# Side-chain changes in a minibinder for Gp37

Our target is the Gp37 protein from Succinivibrio. The site is a mostly helical surface, bordered by strand and loop, where methionines and aromatic rings lie among polar side chains.

Here is the target: MVELYCVDALCKFVESALEDFRLHKPPRQTEERPGSLYEEETPEYEDDPSEEIAIKVFNGWLPSKSFDNDADYPFVTVRPSNATVHNGATDLNVEIIVGTFARDELAYQDTMNVVHRLMMRIAQLENGILDRKYERMGDMKWELPFEQKEPYYMAIISTSWRIYTSQYESSNV

And here is our starting binder, 63 residues long: SRKAQLEMLRRVLSLGLRWFEENPGASEEARERALQAFDRANQAILRGDNAEGRRILDELLAQ

This is the structural model for those sequences.
């Protein structure tokens, strides 16, 4: 299915665009403290709170992603939402969903840095073409969901890509 | 305010997208310089320094 190849290419593009990012990870889900005598105070088994890690990039076609799993933050999910098939092409709508964890009151700072980087790198694509095969259609849009679940923040980038019927053969490498 | 900050972030993104659309023949050096300017402006606005963000963008556009 050519949509899968487009999503995979976009995942690789996102990984490359964000490879220099190191963002704060949430504390480990530390409710697994069976031997602690001080259950009210989670033991120091949590990872270093200042620890920064690479952003995890998920293929949103795969069924394993849950937005309420703290262990997945920071993340970017590339999620196809719908497609329209025309003569000789498929237009695929893809949401790029950014999730970040923040330690302070300027909580969406990392979120907007990721959004900024991704939109600028997509805008920089020569002739709007990804992987020499997928053409960006129309305007990109970004939004912050109406309600943020502090200390977790999300943003959504909406994109559209045209996939010409014969181009998926070049992805056999 | 958060409203003013988000408005400025929206404007930086819009300007950056337009810049690349209007400068398809720009050299690799010019594109890298523009990317860095937009990144720096975005960072300044996120930390609450809209004046610095504006100064960075004005400096880029004066070239």
């Amino acid at each position: 299915m050519v949509e899968l190849y487009c999503v995979d290419a976009l995942c690789k593009f996102v990984e490359s665009a964000l490879e220099d990012f190191r963002l704060h990870k949430p504390p480990r889900q530390t409710e697994e403290r069976p031997g602690s005598l001080y259950e009210e105070e989670t033991p120091e088994y949590e990872d270093d709170p200042s620890e920064e890690i690479a952003i995890k990039v998920f293929n949103g076609w795969l069924p394993s992603k849950s937005f309420d799993n703290d262990a997945d933050y920071p993340f970017v999910t590339v999620r196809p939402s719908n497609a329209t098939v025309h003569n000789g092409a498929t237009d695929l709508n893809v949401e790029i969903i950014v999730g970040t964890f923040a330690r302070d009151e300027l909580a969406y700072q990392d979120t907007m840095n990721v959004v900024h980087r991704l939109m600028m790198r997509i805008a920089q694509l020569e002739n709007g073409i990804l992987d020499r095969k997928y053409e960006r259609m129309g305007d990109m849009k970004w939004e912050l969901p109406f309600e943020q679940k502090e200390p977790y923040y999300m943003a959504i980038i909406s994109t559209s890509w045209r996939i010409y019927t014969s181009q998926y053969e070049s992805s056999n490498v | 305010s958060r409203k003013a900050q988000l408005e400025m972030l929206r404007r930086v993104l819009s300007l950056g997208l337009r810049w690349f659309e209007e400068n398809p023949g720009a050299s690799e050096e010019a594109r890298e310089r523009a990317l860095q300017a937009f990144d720096r402006a975005n960072q300044a606005i996120l930390r609450g320094d809209n004046a610095e963000g504006r100064r960075i963008l004005d400096e880029l556009l004066a070239q």

Two binder helices face the site. Every structure and binding outcome here is computed, and none is measured. Each trial makes a change to the best design so far, which we'll call the working design.

## Trial 1: L46->R

We begin on helix 2, where L46 rests against the target's Y108, Q109 and M112. With L46->R, predicted affinity is lower, so leucine stays. The variant cannot be placed reliably, but a charge probably suits this partly nonpolar patch poorly.

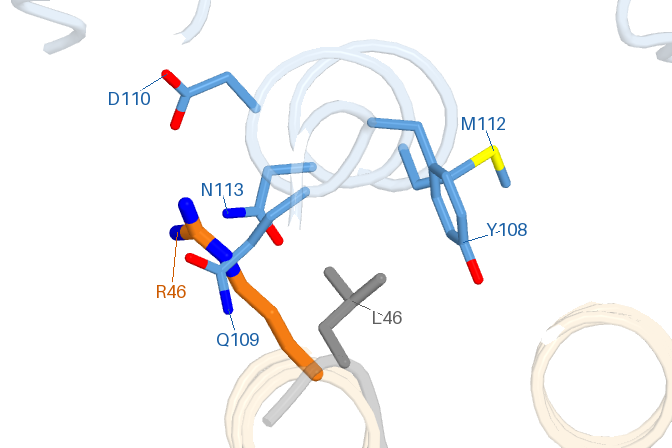
L46->R laid onto the earlier pose, with the old side chain gray, the new one orange, and target Y108, Q109, D110, M112 and N113 blue. Dashes in these pictures mark polar contacts in a single prediction; only those that persist from model to model count as bonds in the text.

## Trial 2: F20->D

On helix 1, F20 lies against the target's A123 and Q124. If we make F20->D, the binder is expected to bind worse, and we keep F20. The new pose is uncertain; presumably a small, charged side chain cannot replace the ring's broad surface.

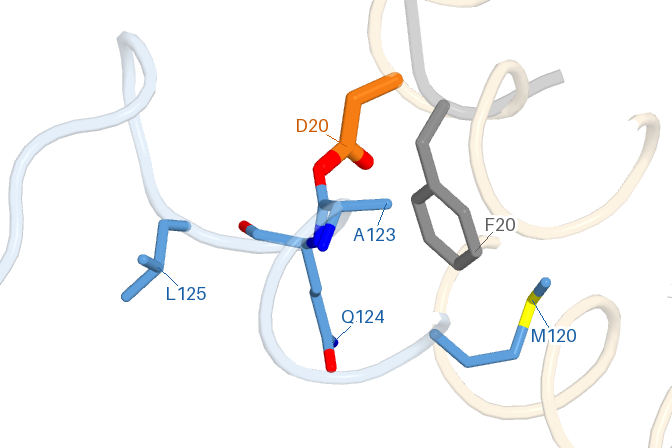
F20->D laid onto the earlier pose, with target M120, A123, Q124 and L125.

## Trial 3: V12->S

V12, also on helix 1, only grazes the target's H116. Our model suggests that V12->S hinders recognition, so valine remains. No dependable pose emerges, and so slight a contact hardly explains the loss. Perhaps valine supports the binder's own fold.

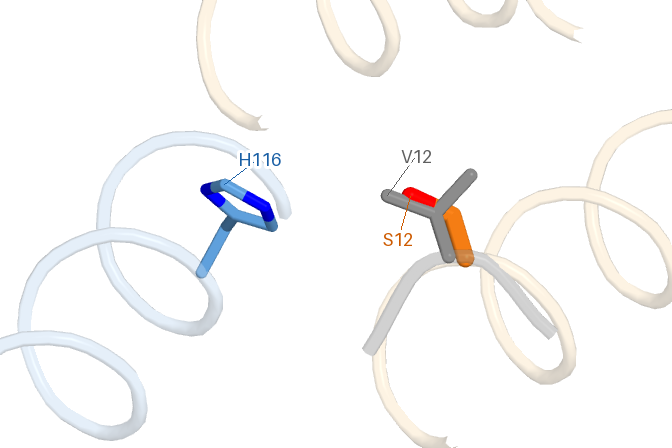
V12->S beside target H116.

## Trial 4: L9->G

A turn away, L9 presses against the target's M112. After L9->G, predicted binding is about unchanged, tentatively, and we retain leucine. The contacts don't explain this tie, and with the variant's placement uncertain, we shouldn't call the side chain dispensable.

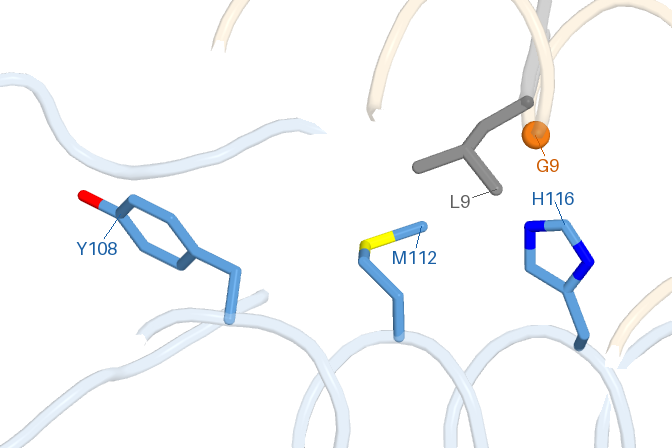
L9->G with target Y108, M112 and H116.

## Trial 5: D39->Y

On helix 2, D39 makes a backbone hydrogen bond to the target's H116. The D39->Y variant has lower predicted affinity and is set aside. We have no trustworthy pose, though a bulky ring may fit badly here.

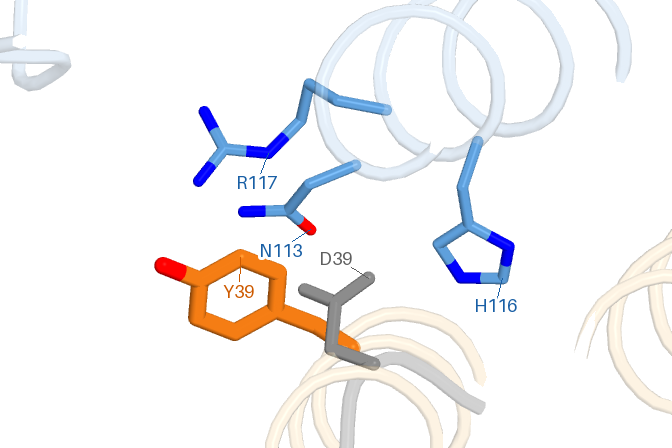
D39->Y with target N113, H116 and R117.

## Trial 6: R10->D

Back on helix 1, R10 leans on the target's W142. If we make R10->D, the binder is predicted to bind far better, and this becomes the working design. Aspartate still touches W142 and now hydrogen-bonds to it. The likely reason is that tryptophan's ring NH is a donor: a carboxylate can accept its bond, whereas arginine's side chain is itself a donor.

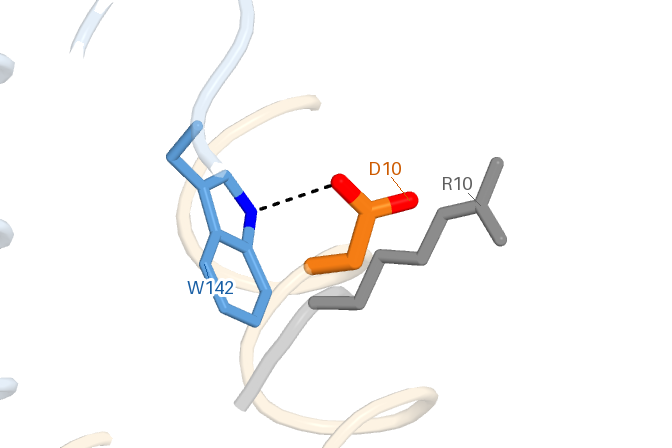
R10->D beside target W142.

## Trial 7: R31->T

In this working design, R31 on helix 2 hydrogen-bonds to the backbone of the target's Q124. Our model suggests that R31->T hinders recognition, so arginine stays. Threonine just brushes Q124, probably being too short to make the bond. Elsewhere, binder D39 loses its hydrogen bond to target H116, and binder E21 approaches the like-charged target D139.

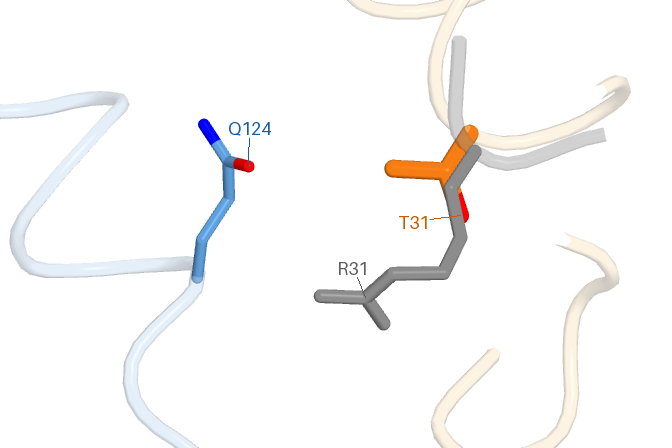
R31->T beside target Q124.

## Trial 8: R2->F

Near the start of helix 1, R2 lies against the target's Y108. After R2->F, predicted binding is, tentatively, much reduced, and we keep R2. Phenylalanine still meets Y108, so that contact doesn't explain the drop. Binder E21 gains a salt bridge to target R136, but binder D39 loses its bond to target H116, which may matter more.

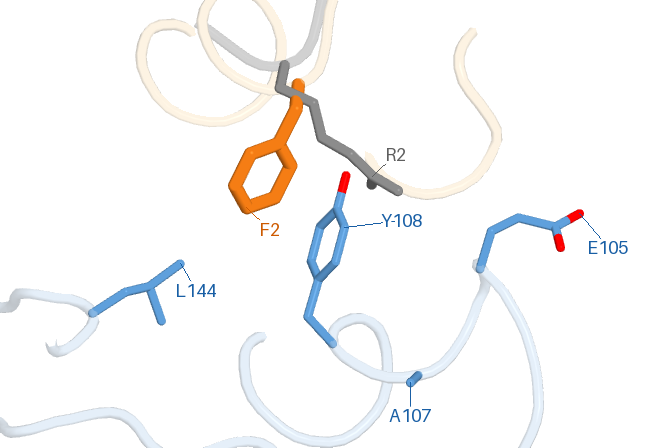
R2->F with target E105, A107, Y108 and L144.

## Trial 9: N42->T

N42, on helix 2, hydrogen-bonds to the target's N113 and rests on its H116. For N42->T, predicted affinity is far lower, and we drop the change. No pose is reliable, but threonine's shorter, branched side chain may fail to reach N113.

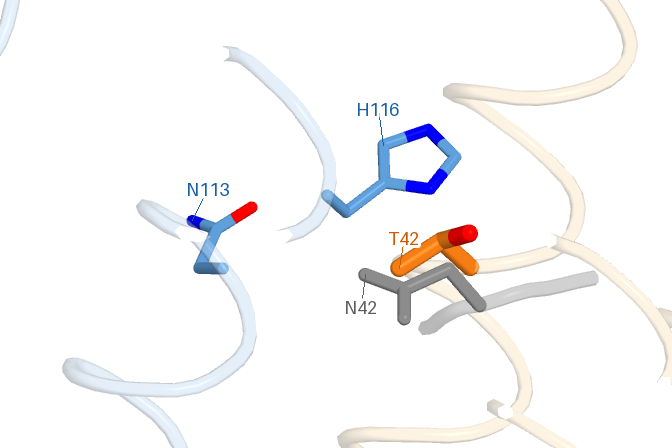
N42->T with target N113 and H116.

## Trial 10: D39->Y

We meet this change again, now with D10 present and binder D39 hydrogen-bonding to the target's H116. If we make D39->Y here, the binder is expected to bind far worse, so aspartate stays. Placement is again uncertain. Tyrosine plausibly disrupts a close polar contact in both backgrounds.

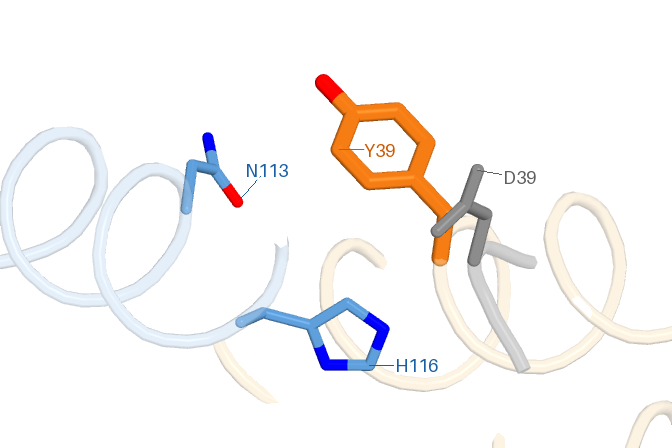
D39->Y with target N113 and H116.

## Trial 11: D10->F

Recall that D10 on helix 1 touches and hydrogen-bonds to the target's W142. Our model suggests that D10->F greatly hinders recognition, and we keep D10. The ring reaches target M112, W142 and L144, but the hydrogen bond is gone. Among other shifts, binder L13 leaves target H116, and binder L17 leaves target A123 and M140. Wider nonpolar contact apparently cannot repay those losses.

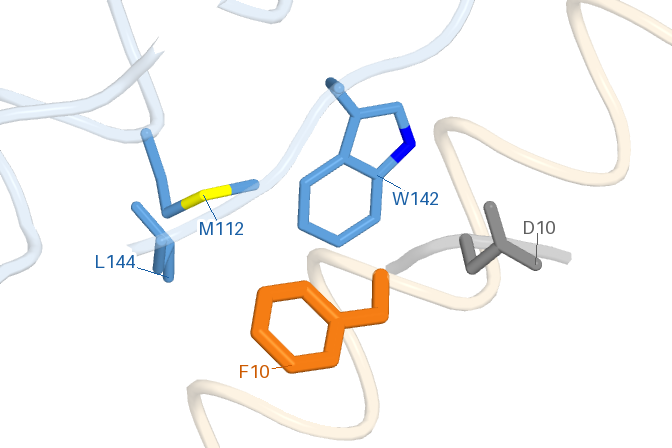
D10->F with target M112, W142 and L144.

## Trial 12: N42->Y

We return to N42, which spans the target's N113 and H116. After N42->Y, modelled binding is sharply reduced, tentatively, so the working design stands. Without a credible pose, we can only suspect that tyrosine is too large for this spot.

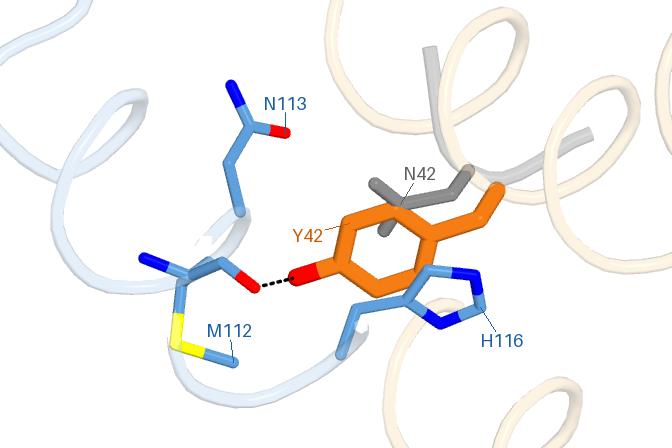
N42->Y with target M112, N113 and H116.

## Trial 13: D10->S

Now serine replaces D10, the hydrogen-bond partner of the target's W142. The D10->S variant has far lower predicted affinity, and aspartate remains. Serine touches W142 without bonding to it. Being small and polar seems insufficient: of the residues tried here, only aspartate makes that bond.

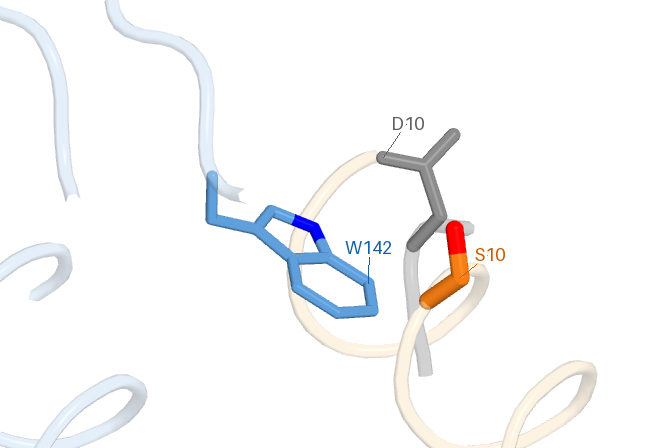
D10->S beside target W142.

## Trial 14: N42->H

Next, histidine replaces N42, which bonds to the target's N113 and touches its H116. If we make N42->H, the binder is predicted to bind better, and we carry the change forward. Histidine keeps both contacts and adds target M112, although binder L46 loses touch with that methionine. Its compact, polar ring probably offers extra packing while preserving the hydrogen bond.

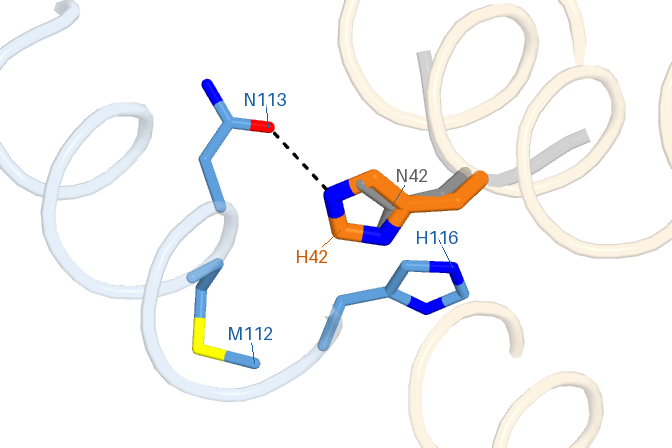
N42->H with target M112, N113 and H116.

## Trial 15: R31->I

With H42 in place, R31 on helix 2 only skims the target's E126. Our model suggests that R31->I hinders recognition, so we retain arginine. Isoleucine finds no lasting target contact. Binder L35 leaves target M120, binder D39 loses its bond to target H116, and binder E21 nears the negative target D139. Those last two shifts also accompany threonine, so arginine may help seat the binder as a whole.

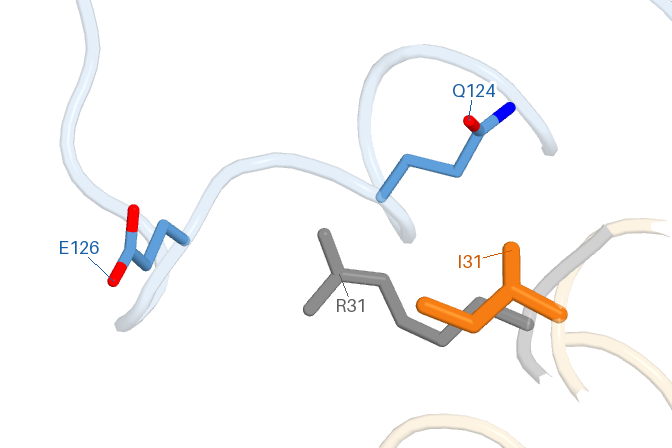
R31->I with target Q124 and E126.

## Trial 16: H42->M

H42 sits against the target's M112 and H116 and hydrogen-bonds to its N113. After H42->M, computed binding is, tentatively, greatly reduced, and histidine stays. Methionine keeps only the H116 contact, and binder D39 loses its bond to that residue. New contacts from binder L9, L17 and E21 apparently cannot offset the missing hydrogen bonds.

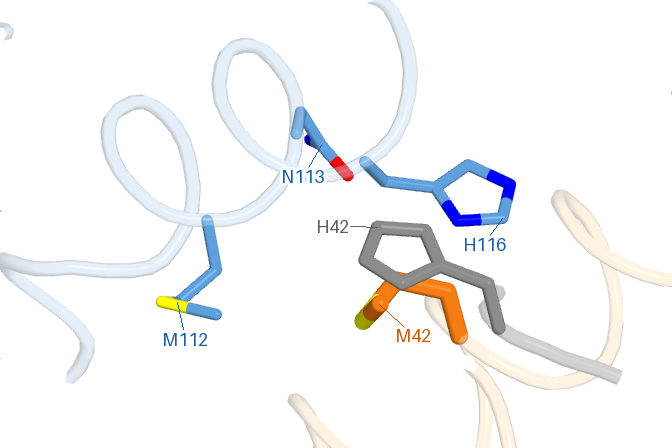
H42->M with target M112, N113 and H116.

## The resulting design: R10->D/N42->H

Our best design overall carries R10->D/N42->H. It is predicted to bind far better than the start, and its interface is modelled with confidence.

Here is its sequence: SRKAQLEMLDRVLSLGLRWFEENPGASEEARERALQAFDRAHQAILRGDNAEGRRILDELLAQ

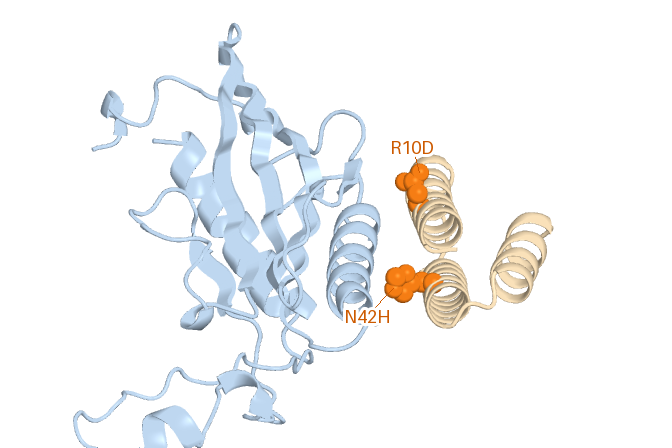
The whole complex, with the target pale blue, the binder pale orange and the side chains from R10->D/N42->H as orange spheres.

So what does this target want? The predictions favor a largely nonpolar binder face with well-placed hydrogen bonds. On helix 1, L6, L9, L13, L17 and F20 cover a surface that includes the target's Y108, M112, M119, A123 and W142. On helix 2, L35 meets target M120 and Q124, and L46 meets target Q109. Binder Q5 and Q43, both untested, bond to target Y108 and N113 respectively.

The clearest predicted preferences are polar: aspartate at binder position 10 for target W142, aspartate at 39 for target H116, and histidine at 42, which bonds to target N113 while packing beside it. The predictions also favor keeping the binder's R2, V12 and R31. They argue against the charged replacements tried at 20 and 46, and against trading the side chains at 10, 39 or 42 for ones that seem too short, too bulky or too nonpolar to keep their hydrogen bonds.